Client: An aspartate sits in a loop of my target, beside a stretch of strands, and my nanobody reaches both. The target is a DUF1488 domain-containing protein from unclassified Hyphomicrobiales.

Target sequence: MPLLTDPDSAFIRTERGVAFAMREGSTRQACLVTMEALQDMRTKYHADALETSEEEVFQARRPEIEAIARAKFDRGDLSDDGMVEVRAADIS

Starting nanobody: QVQLQESGGGTVQPGGSLKLSCSAAPEPTFRILSMGWFRQAPGQEREFVAGIMIVFGLIYYADSVKGRFTISRDNAMNAVYLQMNSVKAEDTAVYYCAASERSLVSEDEDKYDYWGQGTQVTVSS

Consultant: That aspartate is D81, numbering sequentially along each chain. The nanobody's CDR3 pairs backbone to backbone with target S26, R28 and A30, while CDR2 covers a largely nonpolar patch around A19 and F20. All structures and outcomes here are computed, with no experiment behind them.

Client: My mutations are all in the binder, and the residues they touch are the target's. Each variant is compared with the parent sequence, the best design so far. What about V105D/S106L in CDR3? V105 pairs with the R28 backbone, and S106 hydrogen-bonds to T27 and rests against it.

Consultant: Predicted affinity is far lower, and no reliable binding pose emerges. Leucine lacks serine's hydroxyl, and aspartate may disturb the backbone pairing, so either could be responsible.

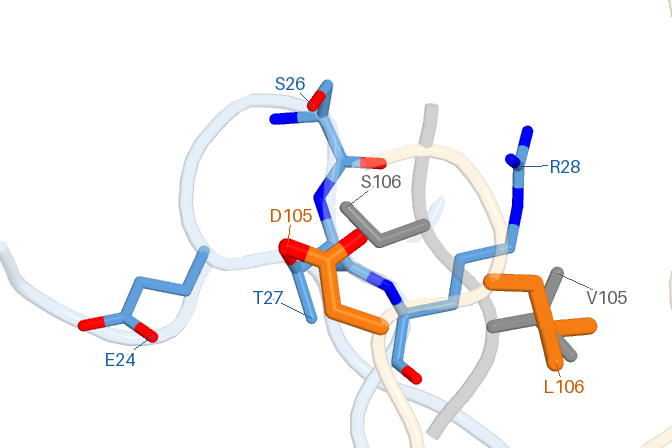
V105D/S106L overlaid on the parent's pose near target S26, T27 and R28, with old side chains gray, new ones orange and target residues blue. These views use one predicted model apiece and draw its polar contacts as dashes; the description keeps to bonds found in a majority of the models.

Client: And V55F/S106L? V55, in CDR2, only grazes D81.

Consultant: Again a large predicted loss, with no dependable pose. The shared S106L is the likelier culprit, though it never appears alone.

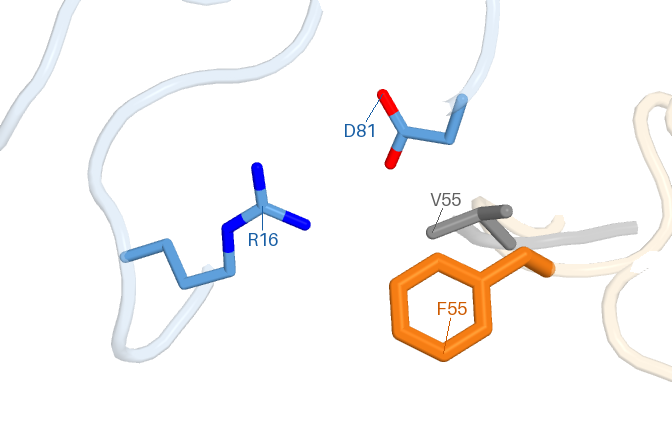
V55F overlaid on the parent's pose, near target R16 and D81.

Client: F56L/L104S? F56 lies against T14, A19 and M83, and L104 against T27.

Consultant: Predicted affinity is essentially unchanged, so the parent stays. L56 keeps A19 and M83 and trades T14 for A30, while S104 hardly reaches the target. A smaller hydrophobic residue seems adequate at 56.

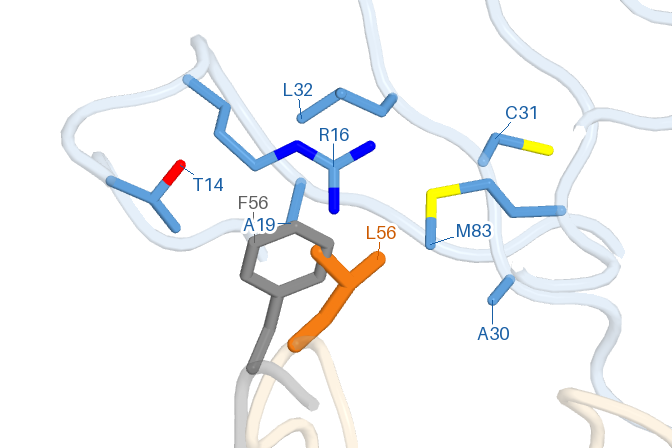
F56L among target T14, A19, A30 and M83.

Client: M53I/S103F? M53 touches R28 and A30. S103 pairs with the A30 backbone and hydrogen-bonds to that of D81.

Consultant: The modelled interface improves, and this becomes the parent sequence. F103 makes backbone bonds with both A30 and D81 and nestles against them and M83, while I53 keeps only A30. The ring plausibly fills space between strand and loop, though the two mutations share the credit.

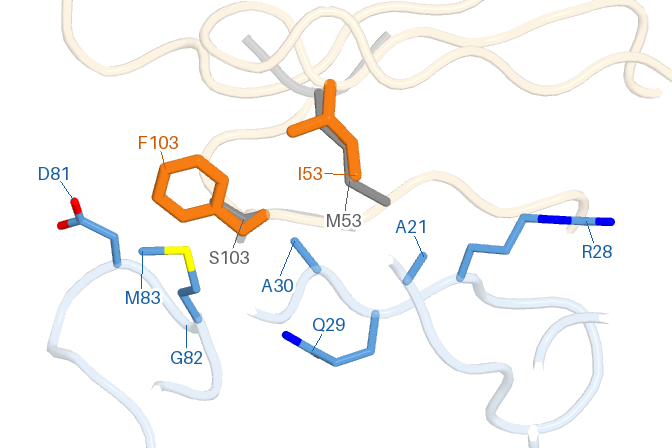
M53I/S103F near target R28, A30, D81 and M83.

Client: F103I/D108Y then changes that ring, along with a residue that just brushes S26.

Consultant: It is predicted to impair binding severely. Y108 settles against S26, and I103 touches A30, G82 and M83 but loses both its packing and its backbone bond with D81. A β-branched side chain may bridge strand and loop poorly.

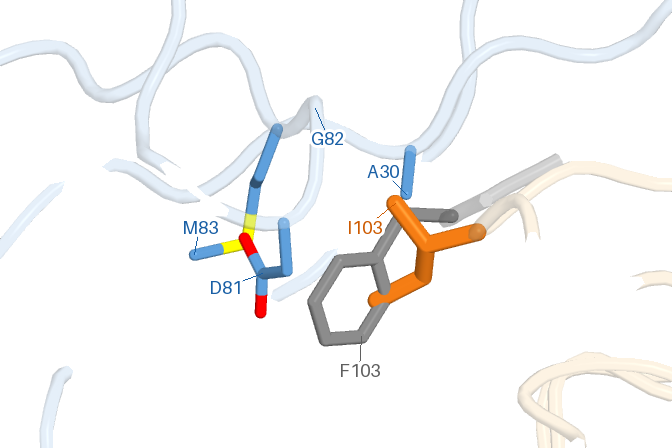
F103I beside target A30, D81, G82 and M83.

Client: R102K/L104R? R102 now scarcely touches D81, and L104 leans on T27.

Consultant: A predicted gain, and both are carried forward. K102 lies against D81 and hydrogen-bonds to the D80 backbone, while R104 keeps the T27 contact. Lysine may fit this acidic loop better here, but its effect isn't isolated.

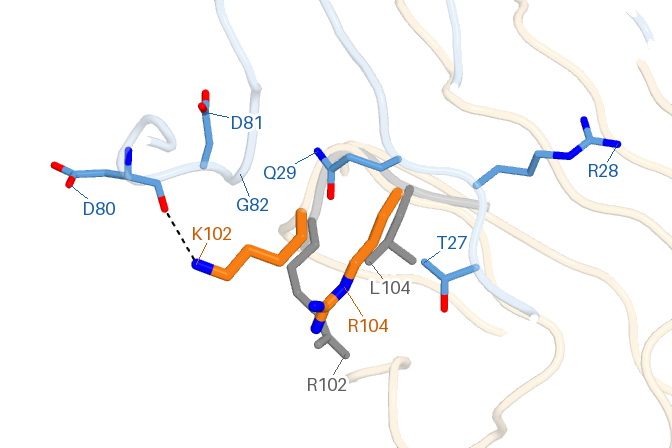
R102K/L104R near target T27, D80 and D81.

Client: Y60D/K102N? That changes the same lysine, and a tyrosine resting on R28.

Consultant: The modelled interface deteriorates sharply. D60 keeps R28 and gains a salt bridge with R23, but N102 loses the D80 bond and hardly meets the loop. Asparagine is probably too short.

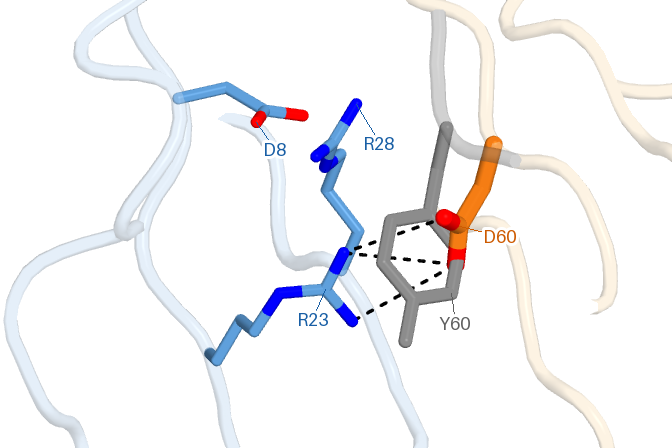
Y60D near target D8, R23 and R28.

Client: L58R/Y60N? L58 covers A10, F11, A19 and F20, and Y60 still sits on R28.

Consultant: Predicted affinity drops steeply, with no trustworthy pose. Burying a charge on that nonpolar patch would be costly, although Y60N may contribute.

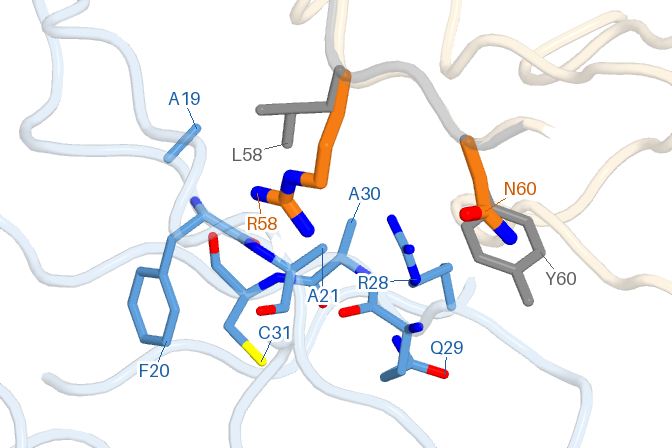
L58R/Y60N overlaid on the parent's pose, near target A19, F20, A21 and R28.

Client: I59L/E101H? These only skim R28 and D81, respectively.

Consultant: The prediction hardly moves, and the parent stays. L59 has no steady contact and H101 remains marginal, as expected of peripheral positions.

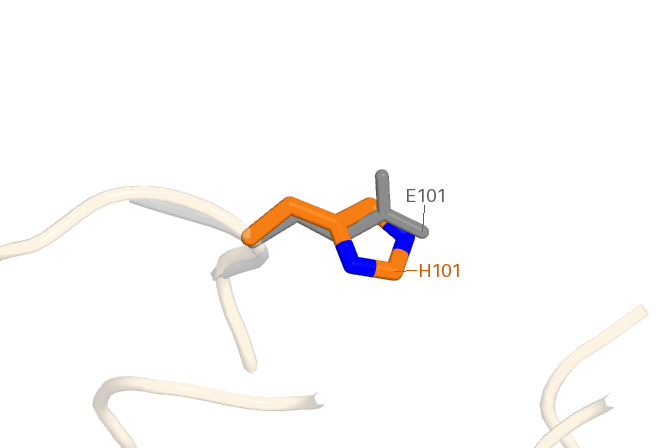
E101H, with no target residue close enough to draw.

Client: F56R/E101M? F56 lies on T14, A19 and M83, and E101 is at the fringe of D81.

Consultant: This is predicted to impair binding. R56 keeps A19 and M83 but brings its positive charge close to target R16. With M101 still barely in contact, repulsion is the likely cause.

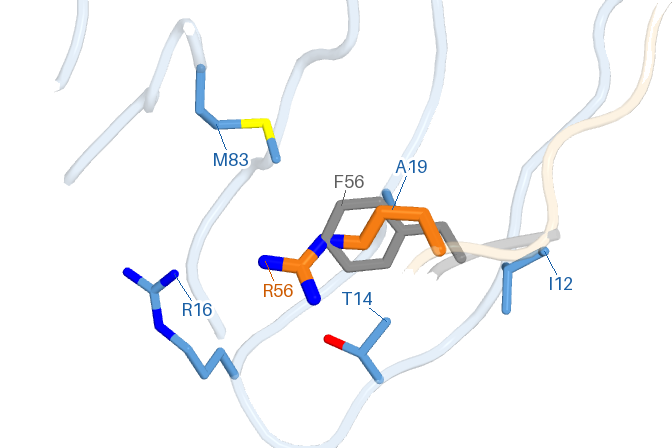
F56R near target T14, R16, A19 and M83.

Client: L58E/F103L? One sits on the nonpolar patch, the other against A30, D81 and M83.

Consultant: The predicted loss is large, and the pose becomes uncertain. Glutamate would put a charge on the patch and leucine removes the ring at 103; either could hurt.

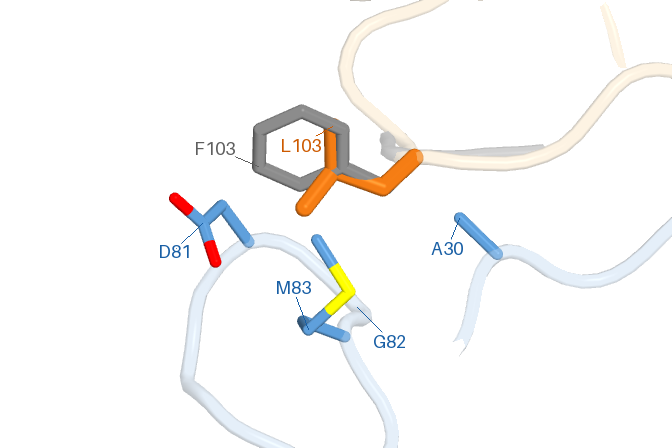
F103L overlaid on the parent's pose, beside target A30, D81, G82 and M83.

Client: L58M/S106I? L58 covers that same patch, and S106 now hydrogen-bonds to the S26 backbone as well as T27.

Consultant: Predicted affinity is much lower, without a credible pose. Methionine is a mild change, so I suspect the lost hydroxyl and added bulk at 106.

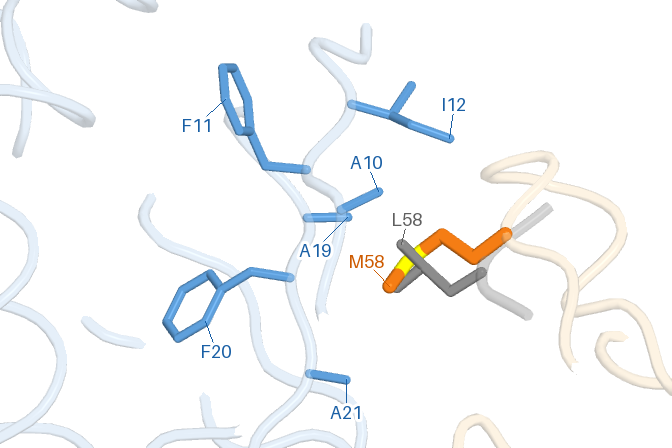
L58M against target A10, F11, A19 and F20.

Client: L33R/L58F? L33, in CDR1, touches D81, and L58 contacts A10, F11, A19 and F20.

Consultant: This is predicted to improve binding and becomes the parent sequence. R33 forms a salt bridge with D81, and F58 extends its coverage to I12 and A21. Binder F56 also gains I12 and A30, and F103 a bond to Q29, though S106 loses its S26 bond. Both charge pairing and a broader hydrophobic face could help.

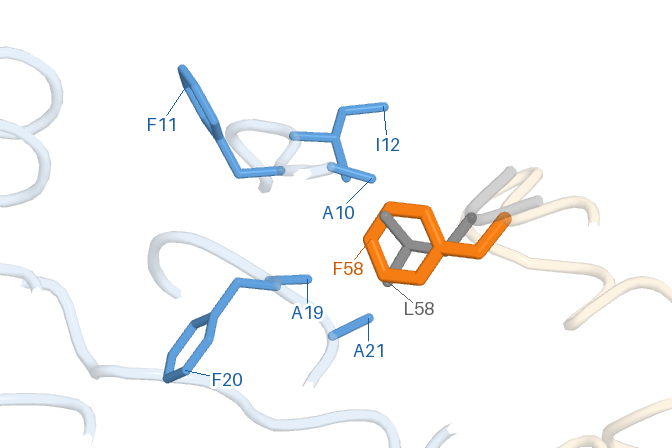
L58F against target A10, F11, I12, A19, F20 and A21.

Client: F58L/S106T? That swaps the ring on the patch and the serine bonded to T27.

Consultant: The modelled interface deteriorates badly. L58 reaches only A19 and F20, and binder R33, F56 and F103 each lose a contact. T106 keeps the T27 bond, which points toward the missing ring, although threonine's extra methyl may matter too.

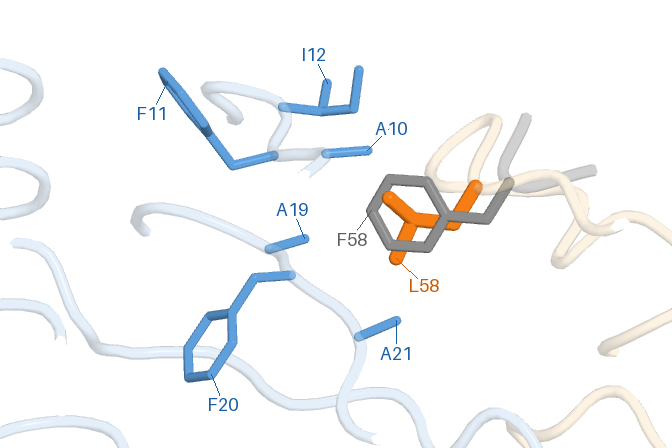
F58L beside target I12, A19, F20 and A21.

Client: Y60D/K102Q? Y60 rests on R28, and K102 holds D80 and D81.

Consultant: Predicted affinity is about level, so the parent stays. D60 exchanges R28 for a salt bridge with R23, while Q102 keeps D81 and bonds to the D80 and G82 backbones. The contrast with Y60D/K102N suggests that reach matters more than charge at 102, though the parents differ.

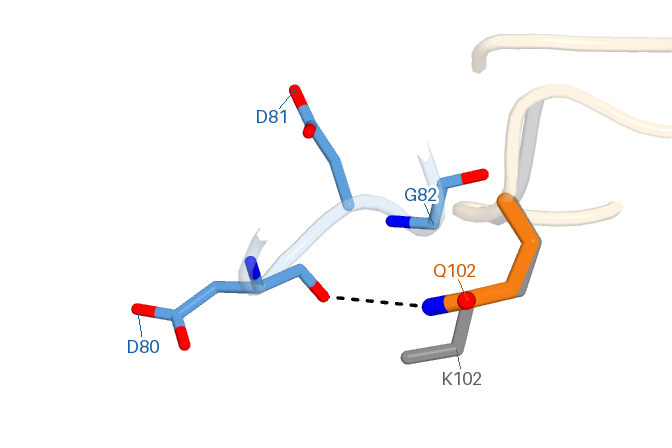
K102Q beside target D80, D81 and G82.

Client: K102R/R104L restores the starting residues, where K102 meets D80 and D81 and R104 meets T27.

Consultant: There is no clear predicted change, and the parent is kept. R102 lies against D81 and G82 without the D80 bond, and L104 retains T27. The contacts don't explain why the earlier advantage fades.

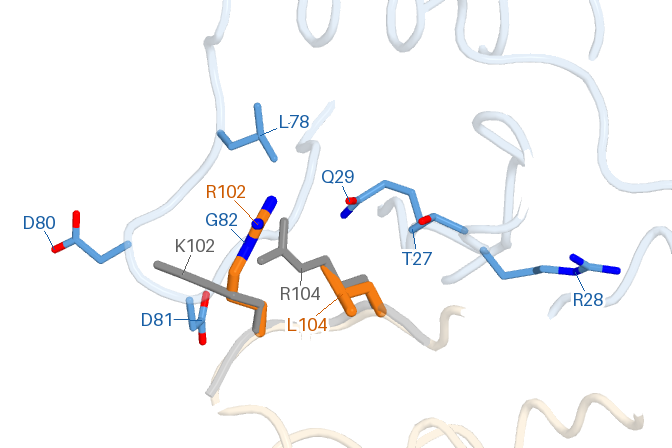
K102R/R104L near target T27, D80, D81 and G82.

Client: E101Y/D108L? These just brush D81 and S26, respectively.

Consultant: The modelled interface holds steady, leaving the parent in place. Both new residues stay marginal, which probably explains the tolerance. Binder Y60 and R104 pick up contacts without evident benefit.

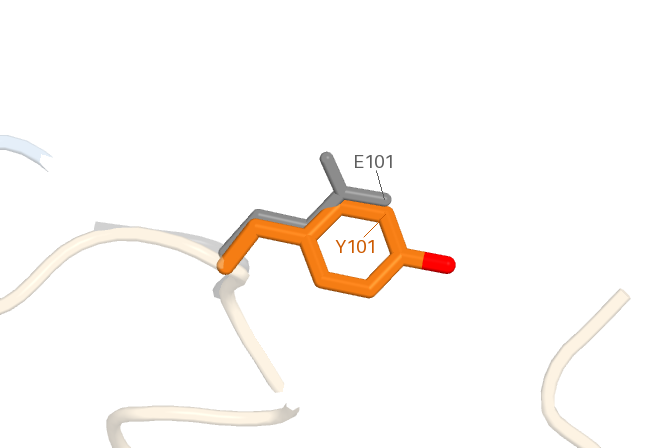
E101Y, with no target residue within drawing range.

Client: R104P/D108E? R104 leans on T27, and D108 is at the edge of S26.

Consultant: Predicted affinity is lower. E108 hydrogen-bonds to S26, but P104 shifts from T27 to Q29 and G82, and binder F103 loses its Q29 bond while R33 and F56 lose some packing. Proline may distort this backbone-paired stretch.

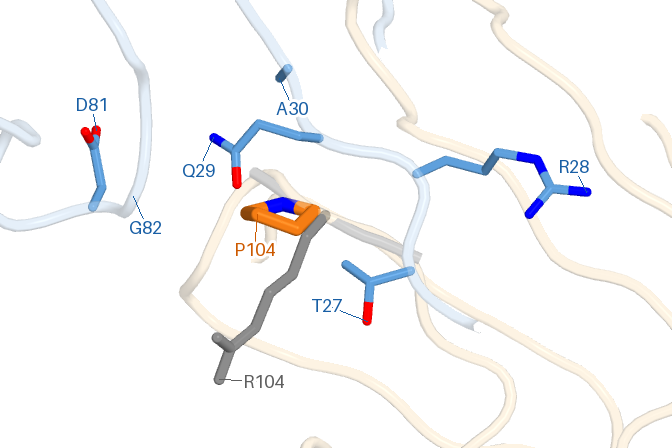
R104P near target T27, Q29 and G82.

Client: Which design comes out best, and what does this target want?

Consultant: The best carries L33R/M53I/L58F/R102K/S103F/L104R. Its predicted affinity is far higher than the start's, with a confidently modelled interface.

Final nanobody: QVQLQESGGGTVQPGGSLKLSCSAAPEPTFRIRSMGWFRQAPGQEREFVAGIIIVFGFIYYADSVKGRFTISRDNAMNAVYLQMNSVKAEDTAVYYCAASEKFRVSEDEDKYDYWGQGTQVTVSS

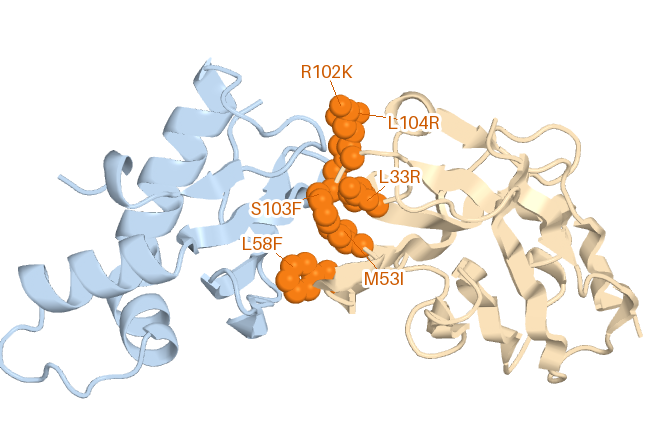
The final complex, with the target pale blue, the binder pale orange and side chains that differ from the start as orange spheres.

Consultant: The predictions favor keeping binder positions 103, 105 and 107 paired with the backbone of target A30, R28 and S26. They favor phenylalanine at 103, between strand and loop, and at 58 on the nonpolar patch, with a hydrophobic neighbor at 56. The target's D80–D81 loop appears to suit arginine at 33 and a long polar side chain at 102. Serine is the safe choice at 106, while 101 and 108 look permissive.

The predictions argue against charge at 58, a positive residue at 56 near target R16, smaller side chains at 103, asparagine at 102, proline at 104 and bulk at 106. Every mutation comes paired with another, so these single-position preferences remain inferences.